Interviewer: The target is a MarR-family DNA-binding transcriptional regulator from Pseudonocardiaceae: MPSKPEDDEIVSWWGLVIEGYLATQDKLMSEIAERFGLAPATFDILLRLIRTSEHRMPMTQLAREAALSSGGFTKVADRMVAADLICRVPSPDDRRVTFAELTTHGTEVAEKAREACAEILRRIVLAPLGPSASTALADAMRALRAANSE

The starting design is a 71-residue minibinder: MSYYRQQAEIAYYYARYLLEYAEKNGHPHAGDAREVYDYLKRVLKNGDDDNEDLFHKALRRAIKFIRKFRQ

Here is the predicted structure of the unmutated complex.
């Protein structure tokens, strides 16, 4: 036998994860772009900010959470400021800290984008998988992130 | 690094795996796998980070190939 069946099976499991992710994510981002004209990084940042209680986050934390280099994040942030989606707010308590904060317009766009994202994911993830498999997938990915992030 | 560049990198490493498998086993789509792999490699090596459309196009070509390869 040229290879073990278990090894090929394990490798194929991971291949399915990659294939499923790439196809699903591309479909989501394509629909978001069609509806809102939002680039993926802009969309991701809007979602991260809208989920905070104050609609703001330190710039360094936001860059890190969005997995962007500092230069790449600065370019995206500048475009978002120019589009009136966010503003930079200095911290009164620590002048080294600058927050990215949603504007009124940015909040409106982010809320609509969040609603659309949920609607799309219900159609392309929840409907095909069902609630149980969808929850199991999320739990599995959370566990893998925890096990492999250090 | 841009968003679509990151996605294309994921697809590139998976395409490399598929190419190696296809050539080892004489798979009928090994030639197509080679073409897609070489294309992704070239785009990732030479592409300007600001050119998201380039990386998005490469990603979509890879997704289409992966679906075909599995059939």
């Amino acid at each position: 036998m040229p290879s073990k069946p278990e090894d090929d099976e394990i490798v194929s499991w991971w291949g399915l994860v990659i294939e499923g992710y790439l196809a699903t994510q591309d479909k989501l981002m394509s629909e978001i772009a069609e509806r809102f004209g939002l680039a993926p990084a802009t969309f991701d940042i809007l979602l991260r900010l809208i989920r905070t209680s104050e609609h703001r986050m330190p710039m360094t934390q936001l860059a890190r959470e969005a997995a962007l280099s500092s230069g790449g994040f600065t370019k995206v942030a500048d475009r978002m400021v120019a589009a009136d989606l966010i503003c930079r707010v200095p911290s009164p308590d620590d002048r080294r800290v600058t927050f990215a904060e949603l504007t009124t317009h940015g909040t409106e766009v982010a809320e609509k984008a969040r609603e659309a994202c949920a609607e799309i994911l219900r159609r392309i993830v929840l409907a095909p998988l069902g609630p149980s498999a969808s929850t199991a997938l999320a739990d599995a990915m959370r566990a893998l992130r925890a096990a492999n992030s250090e | 690094m841009s968003y679509y560049r990151q996605q294309a990198e994921i697809a590139y490493y998976y395409a490399r795996y598929l190419l190696e498998y296809a050539e080892k086993n004489g798979h009928p789509h090994a030639g197509d796998a080679r073409e897609v792999y070489d294309y992704l490699k070239r785009v990732l090596k030479n592409g300007d980070d600001d050119n998201e459309d380039l990386f998005h196009k490469a990603l979509r070509r890879a997704i289409k190939f992966i679906r075909k390869f599995r059939q």

Where do they meet?

Designer: At a mostly helical site. The binder's first helix lies against target V11, G15, I18, Y21, L22, M29 and P40, while its third helix meets target L22 and the acidic E19 and D26. All structures and binding effects here are computed, and none has been tested experimentally.

Interviewer: Relative to the start, would R70W be expected to raise or lower binding?

Designer: Lower it, most likely. Binder R70, on the third helix, forms a salt bridge with target E19. Tryptophan lacks that charge, which may be why this design has no reliable placement on the target.

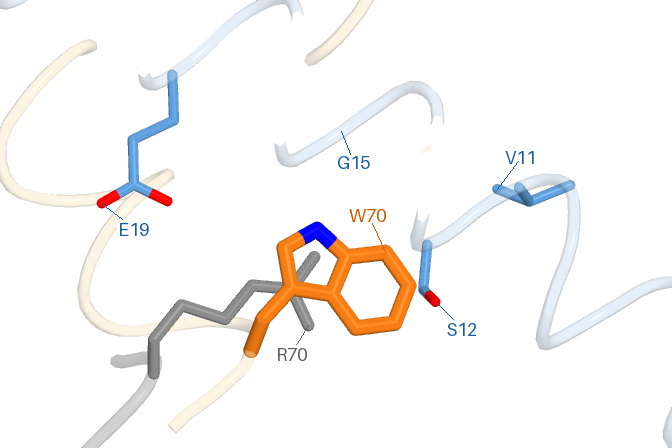
R70W near target G15 and E19, with the old side chain gray, the new one orange and target residues blue. In every panel, a dashed line is a polar contact in that particular model; a bond that most other predictions lack is treated as absent in the text.

Interviewer: Would Y3F/R60K disrupt binding?

Designer: Yes, binding is predicted to suffer. Phenylalanine lacks the hydroxyl that binder Y3 can offer target Q25, and lysine may not reproduce binder R60's bonds to target D26 and S30. No dependable complex emerges, and either substitution could be responsible.

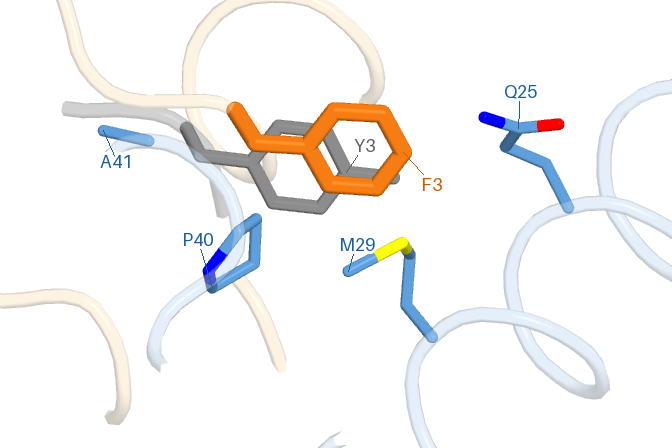
Y3F beside target Q25, M29 and P40.

Interviewer: How does Y3I/L59N compare with the start?

Designer: It probably underperforms. The binder loses the ring resting on target M29 and P40, and a third-helix leucine at the interface's edge turns polar. Both are plausible costs, but the binding arrangement is too uncertain to say more.

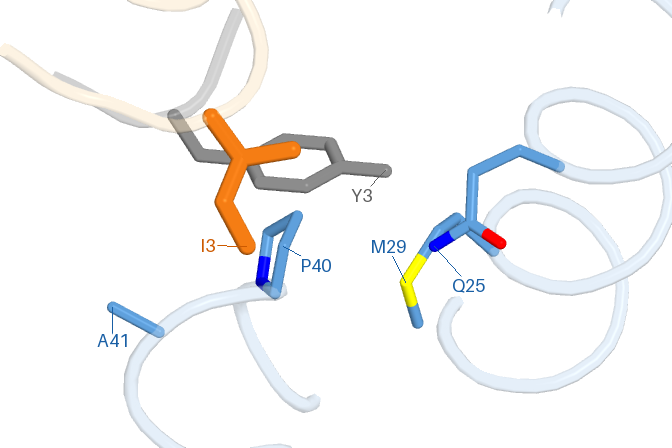
Y3I laid onto the earlier design's pose, near target Q25, M29 and P40.

Interviewer: Would Q7V/I10M raise or lower binding?

Designer: Lower it, the prediction suggests. In the first helix, Q7 hydrogen-bonds to target Y21 and I10 sits against target L22. Valine's side chain cannot make that bond, and methionine is more flexible than isoleucine, though without a trustworthy complex these explanations are tentative.

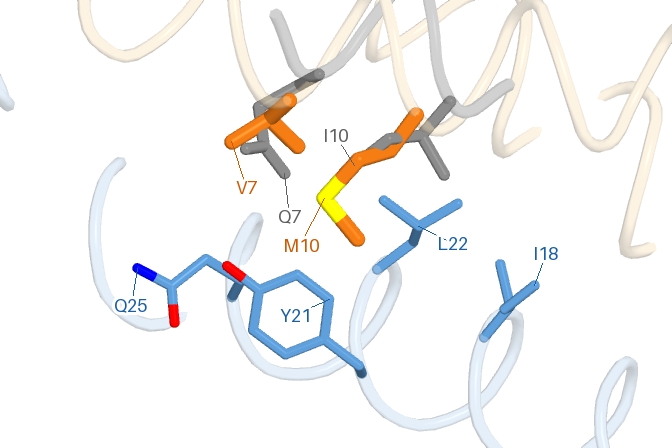
Q7V/I10M beside target Y21 and L22.

Interviewer: Would Y14F/D50E disrupt binding?

Designer: Yes, modelled binding weakens, with no clear docking position. Phenylalanine cannot keep binder Y14's hydrogen bond to target E19, and lengthening the binder's loop residue D50 might disturb its salt bridge with target K75.

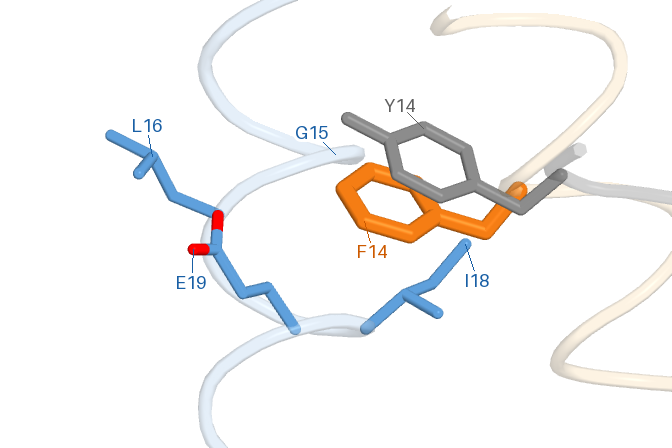
Y14F near target G15, I18 and E19.

Interviewer: How does Y14H compare with the start?

Designer: It probably outperforms it, becoming the best design so far. Histidine keeps the contacts with target G15, I18 and E19, including the hydrogen bond to E19. A smaller polar ring may fit more comfortably against that helix, although the contacts alone don't explain the gain.

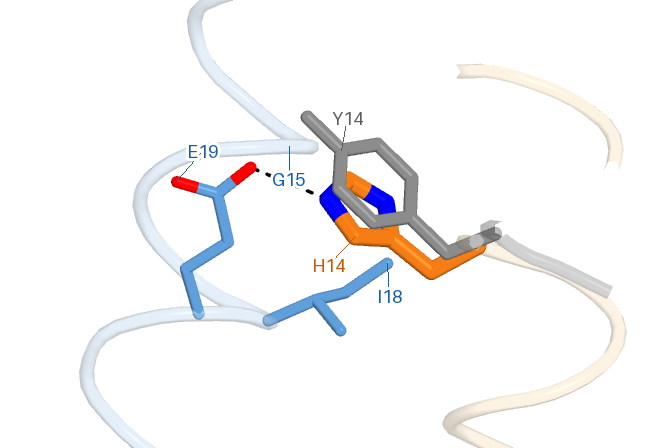
Y14H beside target G15, I18 and E19.

Interviewer: Would adding M1H/R60Y raise or lower binding?

Designer: Neither; predicted binding is about the same, so both are dropped. The binder's first residue loses a backbone hydrogen bond to target S69. Binder R60 only grazes target D26 in this model, as does tyrosine, so perhaps little is at stake there.

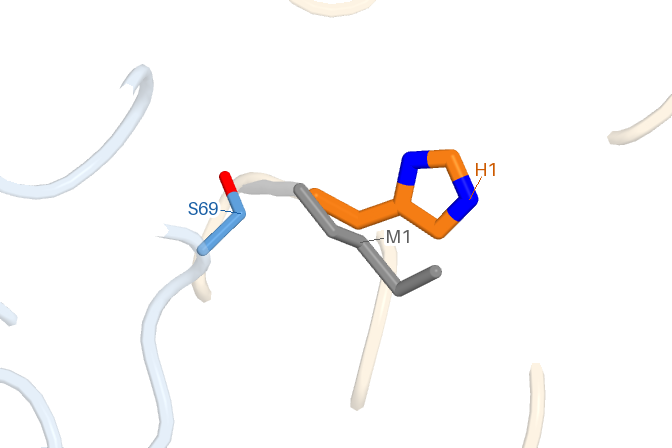
M1H near target S69.

Interviewer: Would I66F/R70W disrupt binding?

Designer: No, it is predicted to enhance binding, and both substitutions stay. On the third helix, F66 lies against target E19 as isoleucine did, while W70 replaces the salt bridge to E19 with a hydrogen bond. The rings may cover that glutamate's hydrocarbon stem better. Since R70W alone hurts the starting design, its effect may depend on H14 or F66, or F66 may outweigh its cost.

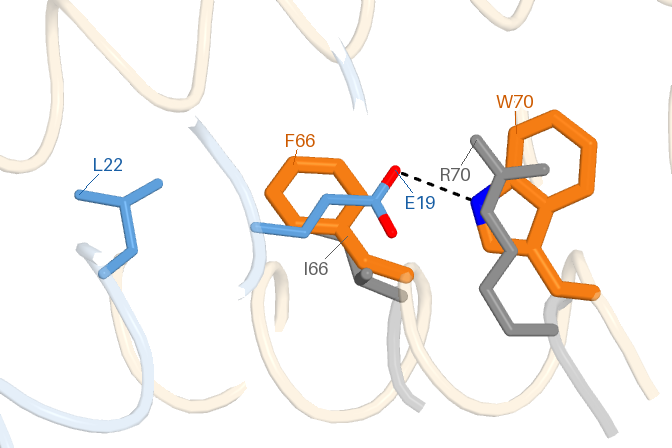
I66F/R70W beside target E19 and L22.

Interviewer: How does R5Q/R60Q compare with the best design so far?

Designer: It probably does better, and is carried forward. Binder R60, which in the current model pairs with target D26 and bonds to target S30, gives way to a glutamine that hydrogen-bonds to D26. Binder position 5 has no lasting contact either way. A neutral partner seems sufficient for D26, but neither substitution can be credited alone.

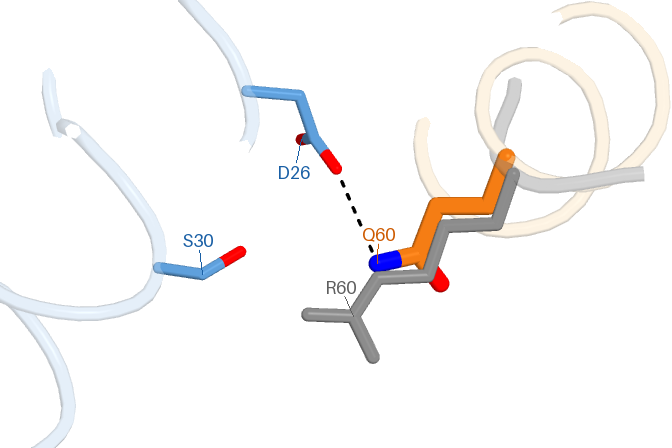
R60Q near target D26 and S30.

Interviewer: Would F66L raise or lower binding?

Designer: Lower it sharply, by prediction. Leucine still meets target E19, so no lost partner explains the drop. I infer that the broad, flat ring fills this space better than a branched side chain.

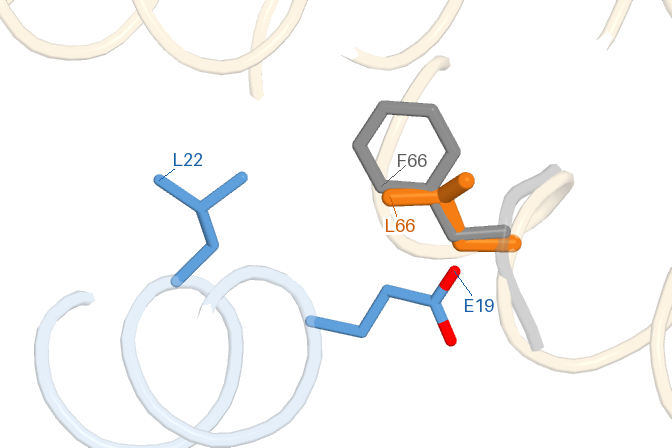
F66L beside target E19 and L22.

Interviewer: Would Y3H/D49S disrupt binding?

Designer: Yes, weaker binding is expected. Histidine keeps target P40 but loses target M29 and the bond to Q25, perhaps through shorter reach, although binder Q7 gains contact with target L22. In the binder's loop, S49 gives up a faint contact with target K75.

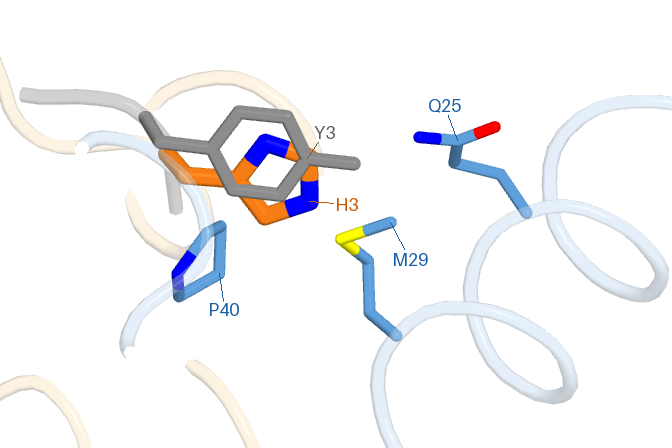
Y3H near target Q25, M29 and P40.

Interviewer: How does H14Q/F66I compare with the best design so far?

Designer: It probably underperforms. Glutamine still bonds to target E19 but no longer covers target G15, where the absent side chain leaves room for a ring. Isoleucine still touches E19. Losing either ring could account for the decline.

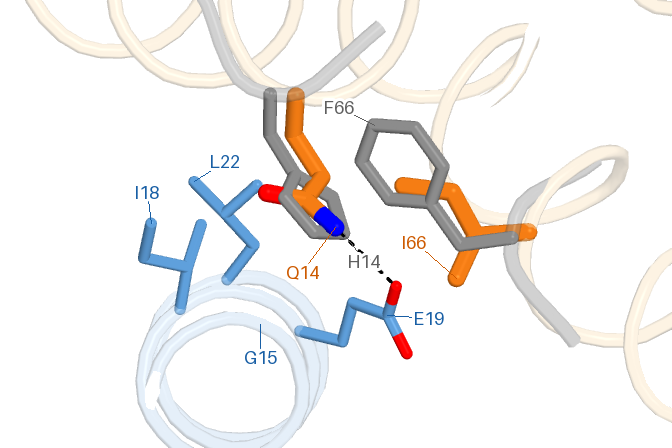
H14Q/F66I with target G15, I18, E19 and L22.

Interviewer: Would Y3N raise or lower binding?

Designer: Predicted binding falls steeply. Asparagine only brushes target P40 and L68, losing target Q25 and M29. Binder Q7 also loses its hold on target Y21, suggesting that the tyrosine helps seat this end of the first helix.

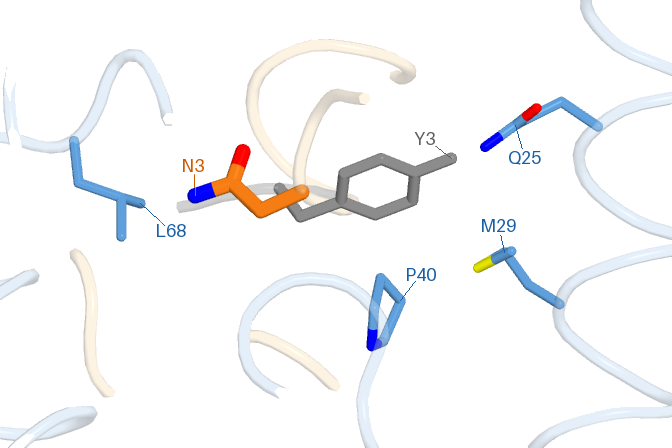
Y3N near target Q25, M29, P40 and L68.

Interviewer: Would Y3I/D50M disrupt binding?

Designer: Yes, severely, in the prediction. Isoleucine retains only target P40, and binder Q7 again parts from target Y21. Methionine removes the loop's marginal contact with target K75. Hydrophobicity alone seems insufficient at binder position 3, though D50M may share the blame.

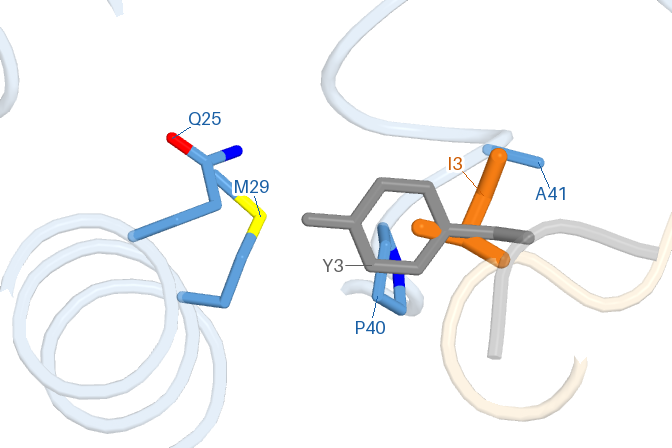
Y3I beside target Q25, M29 and P40.

Interviewer: How does E20K/R67P compare with the best design so far?

Designer: It probably outperforms it, and both are kept. Neither position touches the target consistently, before or after, but binder Y21 now rests against target D8. Proline near the third helix's end, or the charge reversal in the first, might adjust the fold; the contacts don't reveal the cause.

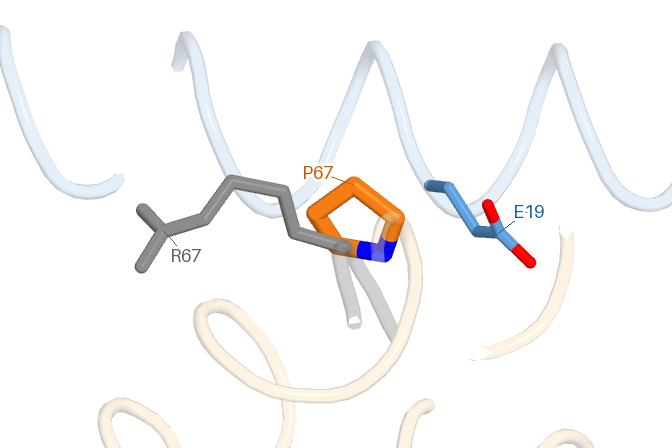
R67P with target E19.

Interviewer: Would M1V/L59P raise or lower binding?

Designer: It is expected to lower it greatly, and no credible complex forms. Binder M1 only skims target L68 and S69, and binder L59 target L22 and D26. Proline lacks the backbone hydrogen a helix needs, and position 59 lies farther from the helix's end than 67, so damage to the fold is plausible, though M1V may contribute.

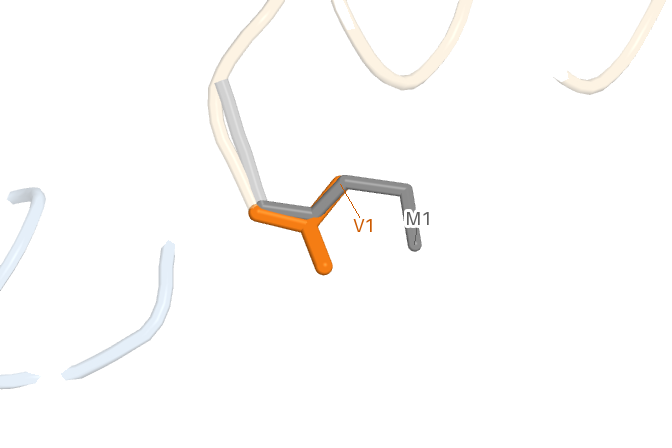
M1V, with no target residue close enough to draw.

Interviewer: Which design is best overall?

Designer: The one carrying R5Q/Y14H/E20K/R60Q/I66F/R67P/R70W, predicted to bind far better than the start, with a confidently modelled interface: MSYYQQQAEIAYYHARYLLKYAEKNGHPHAGDAREVYDYLKRVLKNGDDDNEDLFHKALQRAIKFFPKFWQ

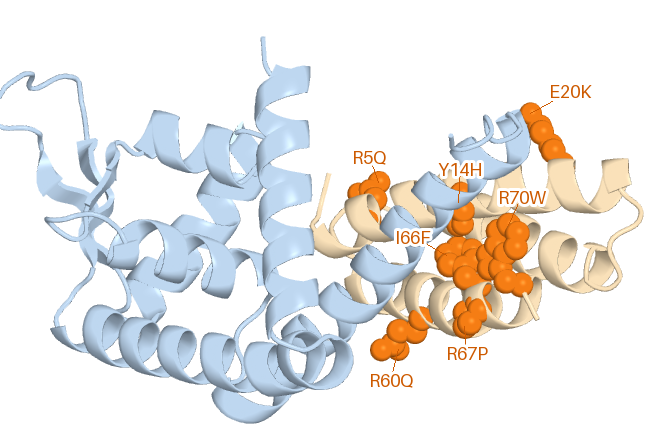
The whole final complex, with the target pale blue, the binder pale orange and side chains that differ from the start as orange spheres.

Interviewer: What does this target want from a binder?

Designer: On the first helix, the predictions favor tyrosine at 3, long enough to span target M29 and P40 while bonding to Q25, and a compact polar ring at 14 over target G15, I18 and E19. Between them, binder Q7 bonds to target Y21 and binder I10 covers target L22.

On the third helix, they favor an aromatic F66, accompanied by W70, around target E19. Hydrophobic I63 meets target L22 and A23, while the binder's H56 and Q60 offer hydrogen bonds to target D26. The loop's acidic D50 pairs with target K75.

They argue against smaller side chains at binder positions 3 and 66 and, less certainly, against removing hydrogen-bonding groups at 7 and 14 or placing proline deep within the third helix.